Researcher: The surface we're covering is a patch of strands and loops, including the start of the chain, on a FeoA-like domain from a Planctomycetota ferrous iron transporter protein.

Target: MENIVPMELMAAGEVGHVVQVDGSPEVVHRLAEMGLREQVRVMMVQPGRPCIVAVGDHRLSLRMDDEAEILVALTVIP

Starting nanobody: QVQLQESGGGLEQPGGSLRLSCATSGVIFRIFSIGWYRQAPGKQRELVATFRGETPKVYADFVEGRFTISRDNAKNTVYLQMNGLRPEDTAVYYCHAFILNAVTGRLERYWGQGTQVTVSS

The predicted pose of the binder on its target:
């Protein structure tokens, strides 16, 4: 069973992959252009407003608000 | 059809207590996240407390140990026990959930209609 959480609720250092991006079509498209789309691996670098997340080879500064919600399936740590 | 219904809001004095309830109804396959947000006039909606995924409870920093989230799975109800109320806690409190849609396989976001909490100065 996957542990799926909103990205804004990830603790620093947690890793997972995007399972869903919700928002207006414009916001979803903008996030996808930045690399935030389904199945992409992400790591929470610094929670907060804005938060810093690692996506692929780069980091994004994101302000998570009512415009969008990004759902992440957390990687289980053995 | 899944519905979230909040109750338990009202007017309280500073230092008082309220218990909010969020009853879930409809055909519910699996709840992945359920909790409470609030929105004061002129402010953005903000997290108060939630069950993150299936297990850990998460509280916003401003809660400072004053609120407790709990759930009664037999009644499909989530509670927010609010103690030590302050005037800055005045807001509309919303229940929020991500629930799996078994037909599409996607998580769907649900909001309740909100319940007003007012703490007089």
């Amino acid at each position: 069973m996957e542990n799926i959480v909103p990205m804004e609720l990830m603790a620093a250092g947690e890793v997972g992959h995007v399972v869903q991006v919700d928002g207006s079509p414009e916001v979803v498209h903008r996030l996808a252009e930045m690399g935030l789309r389904e199945q992409v691996r992400v790591m929470m670098v610094q929670p907060g407003r804005p938060c810093i997340v690692a996506v692929g080879d780069h980091r994004l500064s994101l302000r998570m608000d009512d415009e969008a919600e990004i759902l992440v399936a957390l990687t289980v740590i053995p | 059809q899944v519905q979230l219904q909040e109750s338990g809001g009202g007017l309280e004095q500073p230092g008082g207590s309220l218990r909010l309830s969020c009853a879930t109804s409809g055909v519910i396959f699996r709840i992945f996240s359920i909790g409470w947000y609030r929105q004061a006039p002129g402010k953005q909606r903000e997290l108060v407390a939630t069950f993150r995924g299936e297990t850990p409870k998460v509280y916003a920093d401003f809660v400072e140990g004053r609120f407790t989230i709990s759930r009664d799975n037999a009644k499909n109800t989530v509670y927010l026990q609010m103690n030590g109320l302050r005037p800055e806690d005045t807001a509309v409190y919303y229940c929020h959930a991500f629930i799996l849609n078994a037909v599409t396989g996607r998580l769907e976001r649900y909001w309740g209609q909100g319940t007003q909490v007012t703490v007089s100065s």

Modeller: Numbering runs sequentially along each chain, not by an antibody scheme. Every structure and binding change here is computed, not measured. Mutations are always in the binder, and the residues they contact are the target's. The starting nanobody has no reliably predicted binding mode.

Researcher: Would I regret ordering F32V in CDR1 with L107Y in CDR3?

Modeller: No, predicted binding improves, and a defined pose appears. V32 rests on the target's I4, V5 and P6. Y107 lies against I4, Q20 and L71, with a backbone hydrogen bond to Q20. A compact branched side chain and a broad ring plausibly suit this largely nonpolar patch, though their contributions can't be separated. This becomes the running best.

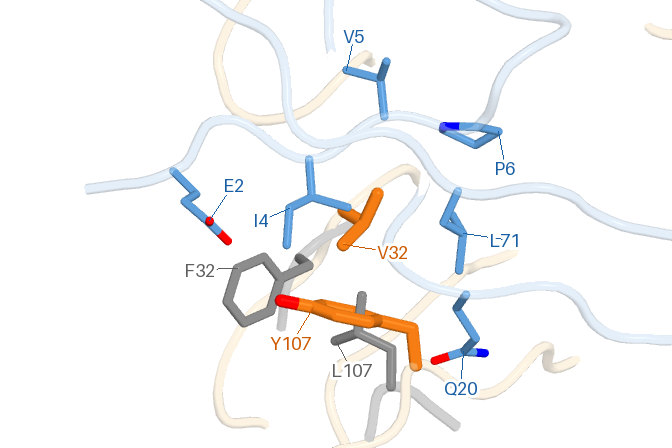
F32V and L107Y near the target's I4, P6, Q20 and L71, with old side chains gray, new ones orange and target residues blue. Throughout, dashed lines are the polar contacts of just the one model drawn; the text counts only contacts that most of the models share.

Researcher: Do L100Q and R109Q, both in CDR3, cost us any binding?

Modeller: No, the model predicts a gain, and both are kept. Position 100 has no stable contact either way. R109 hydrogen-bonds to the backbone of D66 and forms a salt bridge with E69, whereas Q109 simply leans on E69. The binder's R30 also loses its hydrogen bond to the backbone of E2. These contacts don't explain the gain.

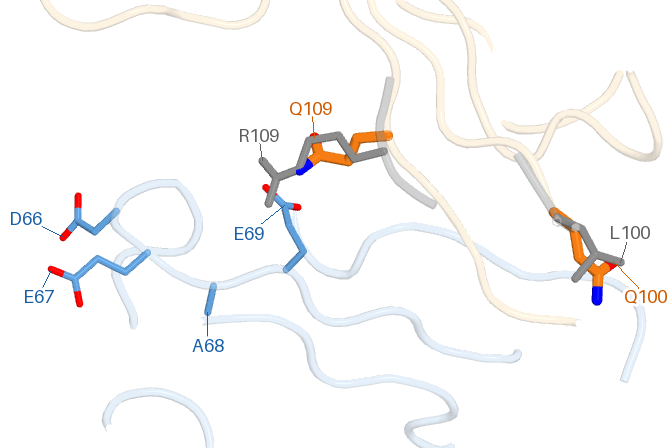
R109Q and L100Q with the target's D66 through E69.

Researcher: Can you tell whether V32L, R52I in CDR2 and A102L in CDR3 damage the interface?

Modeller: Yes, binding likely suffers badly, and no dependable pose remains. In the running best, V32 sits on I4 and A102 has no lasting contact. R52 lies across V5 and L9, hydrogen-bonds to the backbone of L9 and pairs with E14. Isoleucine can't supply those polar links, but any of the mutations could be responsible. None is kept.

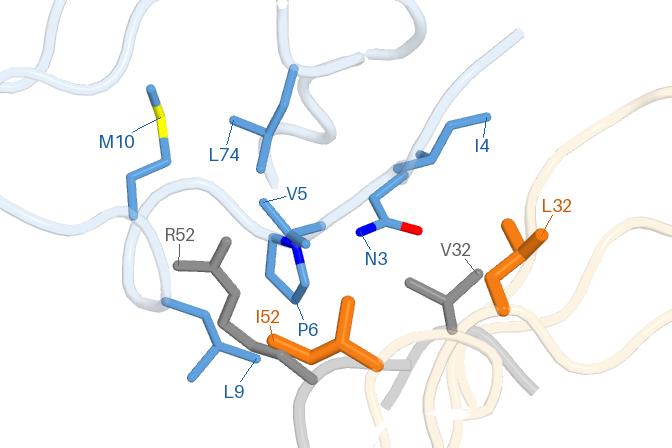
R52I and V32L near the target's I4, V5 and L9.

Researcher: Are F98L and E108K in CDR3 a purchase I'd regret?

Modeller: Probably; modelled binding is far worse, so we drop them. F98 spans P6, E69 and L71, while L98 meets I4 and L71. Position 108 has no consistent contact with either charge. The binder shifts, bringing framework residues onto L9 and G48, but its V32 leaves I4, S33 leaves P6 and Y37 loses a hydrogen bond to E8. The ring may help fix the orientation.

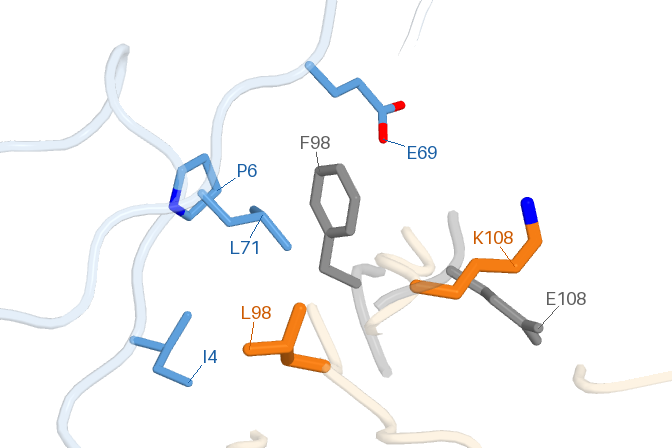
F98L and E108K with the target's I4, P6, E69 and L71.

Researcher: Is there a binding cost to R30I and S33V in CDR1?

Modeller: Yes, predicted binding falls, and the running best stands. Neither residue at 30 holds a contact, and valine at 33 rests on P6 just as serine does. The binder's Y37 loses its hydrogen bond to E8, but the mutated sites offer no clear explanation.

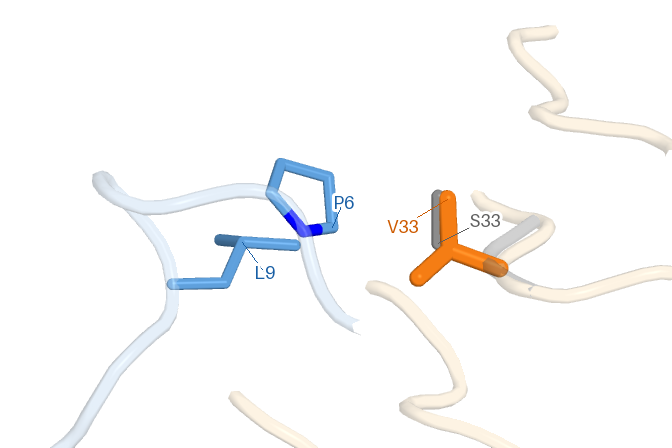
S33V beside the target's P6 and L9.

Researcher: Do V32E and F98L harm the interface?

Modeller: Yes, binding is expected to drop sharply, so neither stays. E32 only grazes I4, where valine sits snugly; a charge is presumably a poor partner for that hydrocarbon side chain. L98 again trades P6 and E69 for I4, keeping L71. As the pose moves, the binder's S33 comes off P6 and its R52 no longer lies against L9.

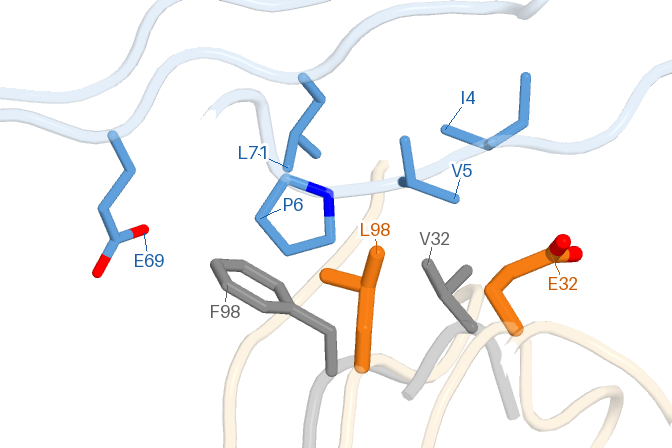
F98L and V32E near the target's I4, P6, E69 and L71.

Researcher: Would I be sorry to order R52I with F98L?

Modeller: Probably; predicted binding is much weaker, and we pass on it. I52 lies on N3 and V5, without arginine's links to L9 and E14. L98 holds only L71. The binder moves again, taking its S33 off P6 and T50 off L9. F98L keeps accompanying a shifted pose, which casts suspicion on it.

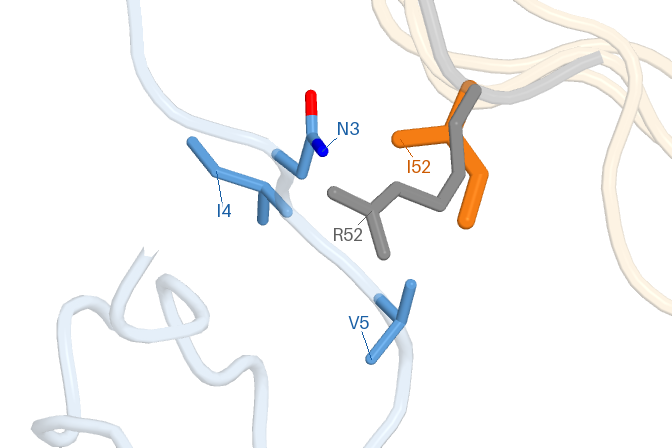
R52I by the target's N3, I4 and V5, with the old binder laid onto the new pose.

Researcher: Do we give up any binding with R30K, V58I in CDR2 and Y107L?

Modeller: Yes, a great deal in the prediction, so all are discarded. K30 brushes M1 and E2, and I58 settles onto L9, which valine only skims. L107 keeps I4, L71 and the backbone hydrogen bond, but lacks tyrosine's packing against Q20. The binder's S33 also leaves P6. The lost packing may outweigh the small additions.

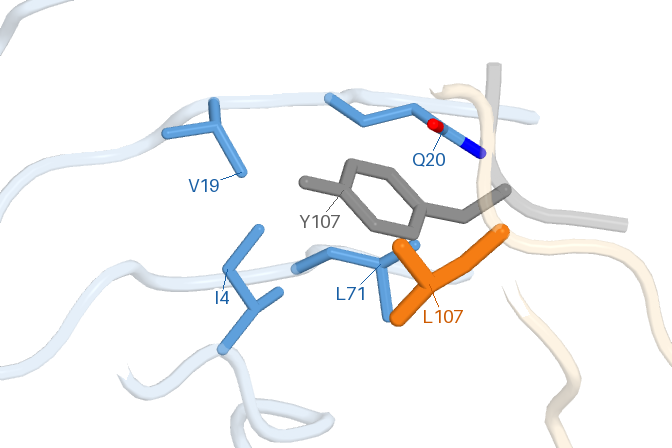
Y107L among the target's I4, V19, Q20 and L71.

Researcher: Would S33A, F98Y and R106Q in CDR3 damage the interface?

Modeller: Yes, binding likely suffers heavily, and the running best is unchanged. A33 still meets P6, Y98 keeps phenylalanine's partners, and the binder's R30 regains its bond to E2. The clearest loss is at 106: arginine lies along Q20 and forms salt bridges with D22 and E38, while neutral glutamine hardly reaches Q20. Losing that charge pairing is a plausible cause.

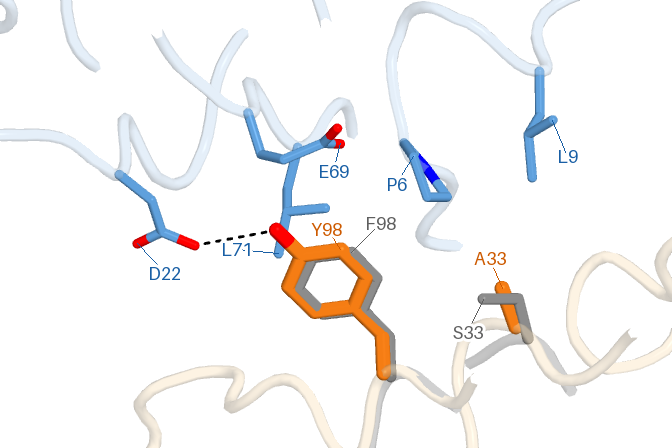
F98Y and S33A near the target's P6, E69 and L71.

Researcher: Would I regret T50S and R52F, both in CDR2?

Modeller: Probably; computed binding is far worse, with no trustworthy pose, so they go. T50 and R52 both rest on L9 in the running best. Serine lacks threonine's methyl group, and phenylalanine can't replace arginine's hydrogen bond or salt bridge. Either change might unseat the loop.

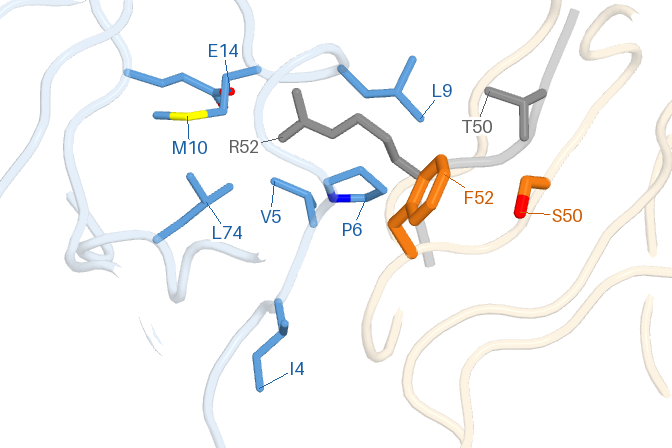
R52F and T50S near the target's V5, L9 and E14.

Researcher: Do S33V, R52I and F98W together cost us binding?

Modeller: No, they bring a predicted gain and make the new running best. W98 covers P6, E69 and L71 with a larger ring. I52 rests on N3 and V5, giving up L9 and E14, and V33 lightly touches I4 and P6. The binder also loses Y37's hydrogen bond to E8, R45's backbone bond to R49 and T50's packing on L9. R52I fares badly alongside leucine at 98, so the contrast suggests tryptophan helps, though S33V differs too.

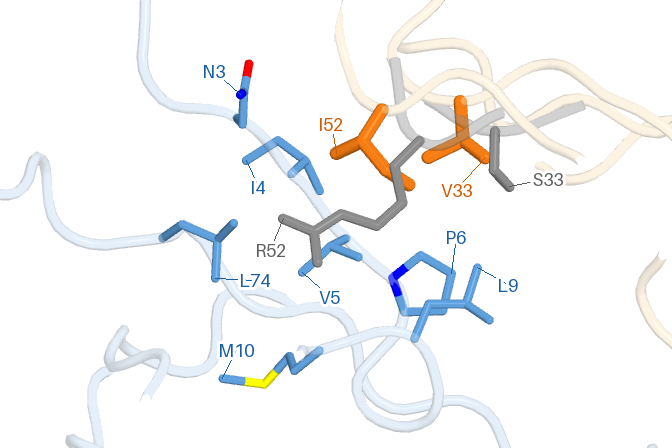
R52I and S33V near the target's N3, I4, V5 and P6.

Researcher: Can you say whether G53R in CDR2 and Y107V hurt the interface?

Modeller: Yes, binding likely deteriorates greatly, and the model can't place the binder reliably. G53 just grazes N3, where arginine might not fit. Valine is probably too short to bridge I4, Q20 and L71 as Y107 does. We keep neither.

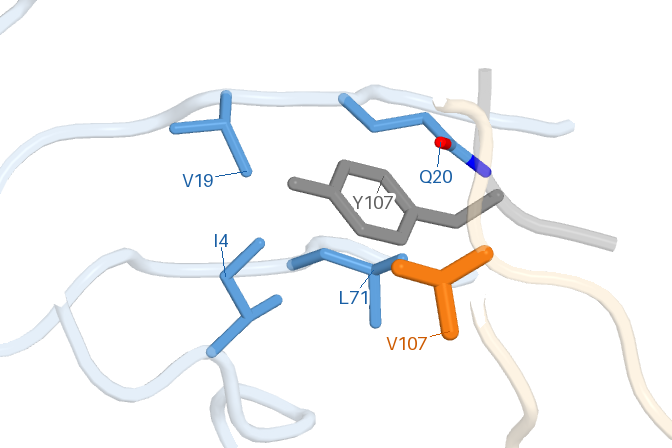
Y107V with the target's I4, V19, Q20 and L71.

Researcher: Is a variant with R30L, T50R and Y107F one I'd regret?

Modeller: Probably; it's predicted to bind far worse, again without a settled pose, and is set aside. In the running best, R30 skims M1, E2 and I4, and T50 skims L9. A long, charged side chain could sit badly beside that leucine, while Y107F removes only a hydroxyl. The cause can't be singled out.

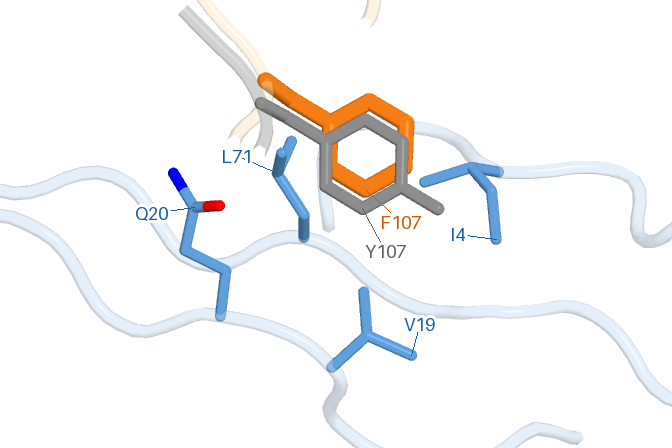
Y107F against the target's I4, V19, Q20 and L71.

Researcher: Is any binding lost with P56K in CDR2 and W98L?

Modeller: Yes, modelled binding declines, so we retain the running best. K56 makes a salt bridge with E14, where proline has no regular contact, and the binder's Q109 gains a hydrogen bond to E69. But L98 holds only L71, releasing P6 and E69. The new polar links apparently don't make up for the ring.

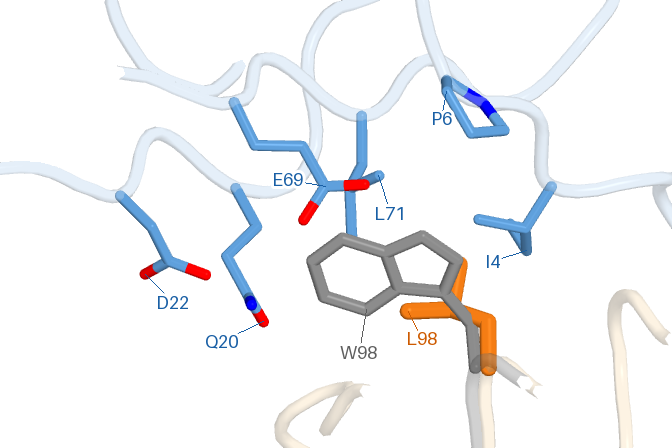
W98L near the target's P6, E69 and L71.

Researcher: Do W98N and R106Y damage the interface?

Modeller: Yes, the predicted loss is large and the pose becomes uncertain, so both are dropped. Small, polar asparagine is unlikely to cover P6, E69 and L71 as tryptophan does. R106, which in this running best just rests on Q20, also loses its charge and flexibility.

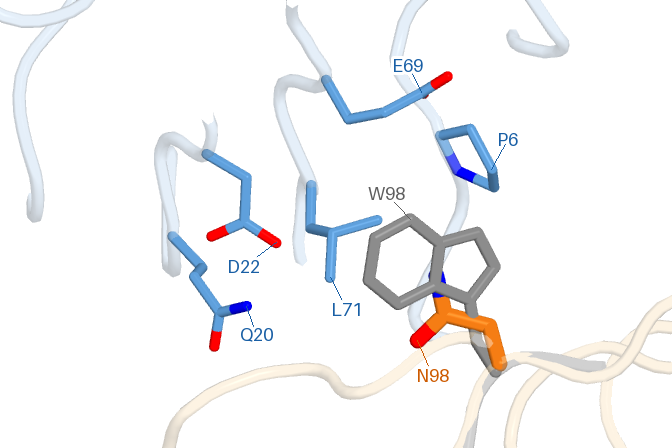
W98N near the target's P6, E69 and L71, with the variant laid onto the earlier design's pose.

Researcher: Would I regret ordering W98R with Y107F?

Modeller: Probably; expected binding is far weaker, and they aren't carried forward. R98 forms salt bridges with D22 and E69 and keeps L71, but abandons P6. F107 preserves tyrosine's contacts and adds V19, while the binder's I52 leaves N3. I infer that charge pairing is a poor substitute for a ring over P6, although the missing hydroxyl could also matter.

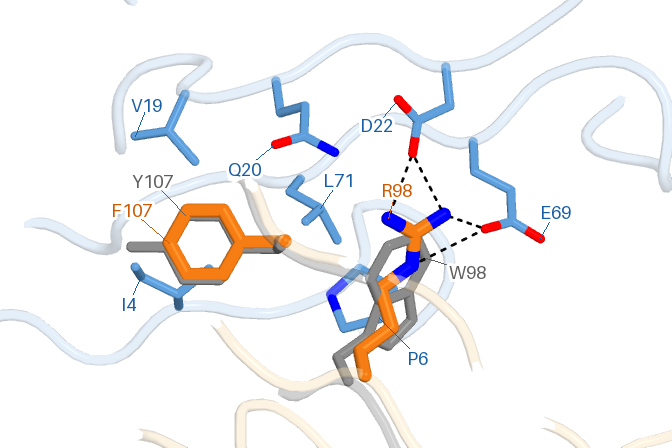
Y107F and W98R among the target's P6, V19, Q20, D22, E69 and L71.

Researcher: Do T50V and G53A cost us anything?

Modeller: No, predicted binding holds about level, and the running best stays. V50 brushes L9 as threonine does, and A53 brushes N3 as glycine does. These marginal positions seem to tolerate modest changes in size.

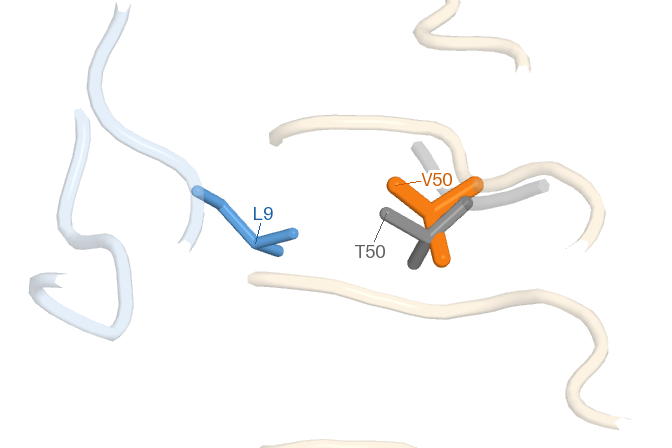
T50V beside the target's L9.

Researcher: Can you tell whether R30E and R106T harm the interface?

Modeller: Yes, binding likely suffers greatly, so neither is kept. E30 loses arginine's light touch on M1, E2 and I4, and T106 scarcely meets Q20, which arginine lies against. Both mutations make the binder more negative, perhaps unhelpfully near the target's acidic E2, D22 and E38.

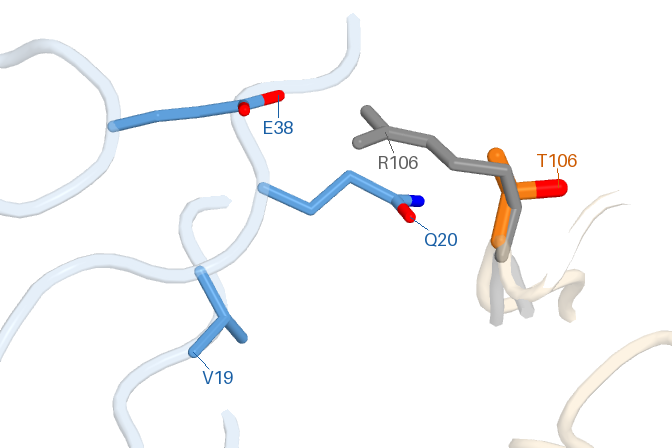
R106T near the target's V19, Q20 and E38.

Researcher: Which design comes out best overall?

Modeller: The one carrying F32V, S33V, R52I, F98W, L100Q, L107Y and R109Q. It has a confidently modelled interface and far better predicted binding than the start.

Final nanobody: QVQLQESGGGLEQPGGSLRLSCATSGVIFRIVVIGWYRQAPGKQRELVATFIGETPKVYADFVEGRFTISRDNAKNTVYLQMNGLRPEDTAVYYCHAWIQNAVTGRYEQYWGQGTQVTVSS

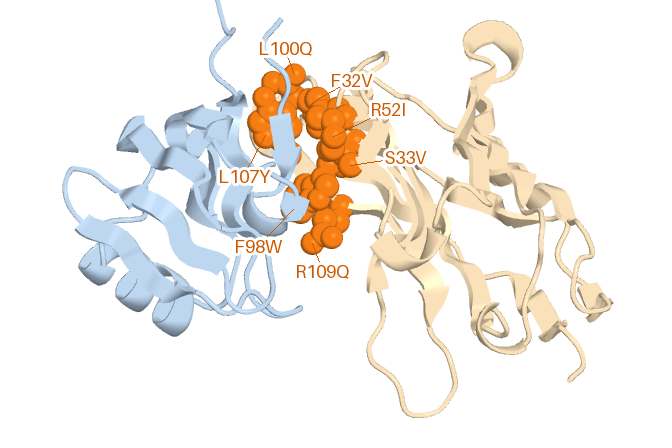
The whole final complex, with the target pale blue, the binder pale orange and side chains that differ from the start as orange spheres.

Researcher: What does this target want from a binder?

Modeller: The predictions favor covering its nonpolar patch with large rings from CDR3: tryptophan at 98 over the target's P6, E69 and L71, and tyrosine at 107 over I4, Q20 and L71, with a backbone hydrogen bond to Q20. Arginine at 106 lies along Q20. Around them, the binder's compact V32 meets I4, its I52 meets N3 and V5, and its framework L47 meets L9. Isoleucine at 52 is favored only in company with V33 and W98.

The predictions argue against small or charged residues at 98, shrinking 107, a charge at 32, bulky residues at 50 or 53, and replacing the arginines at 30 or 106. New salt bridges don't appear to compensate for lost ring packing. Since every variant combines mutations, these preferences remain inferences.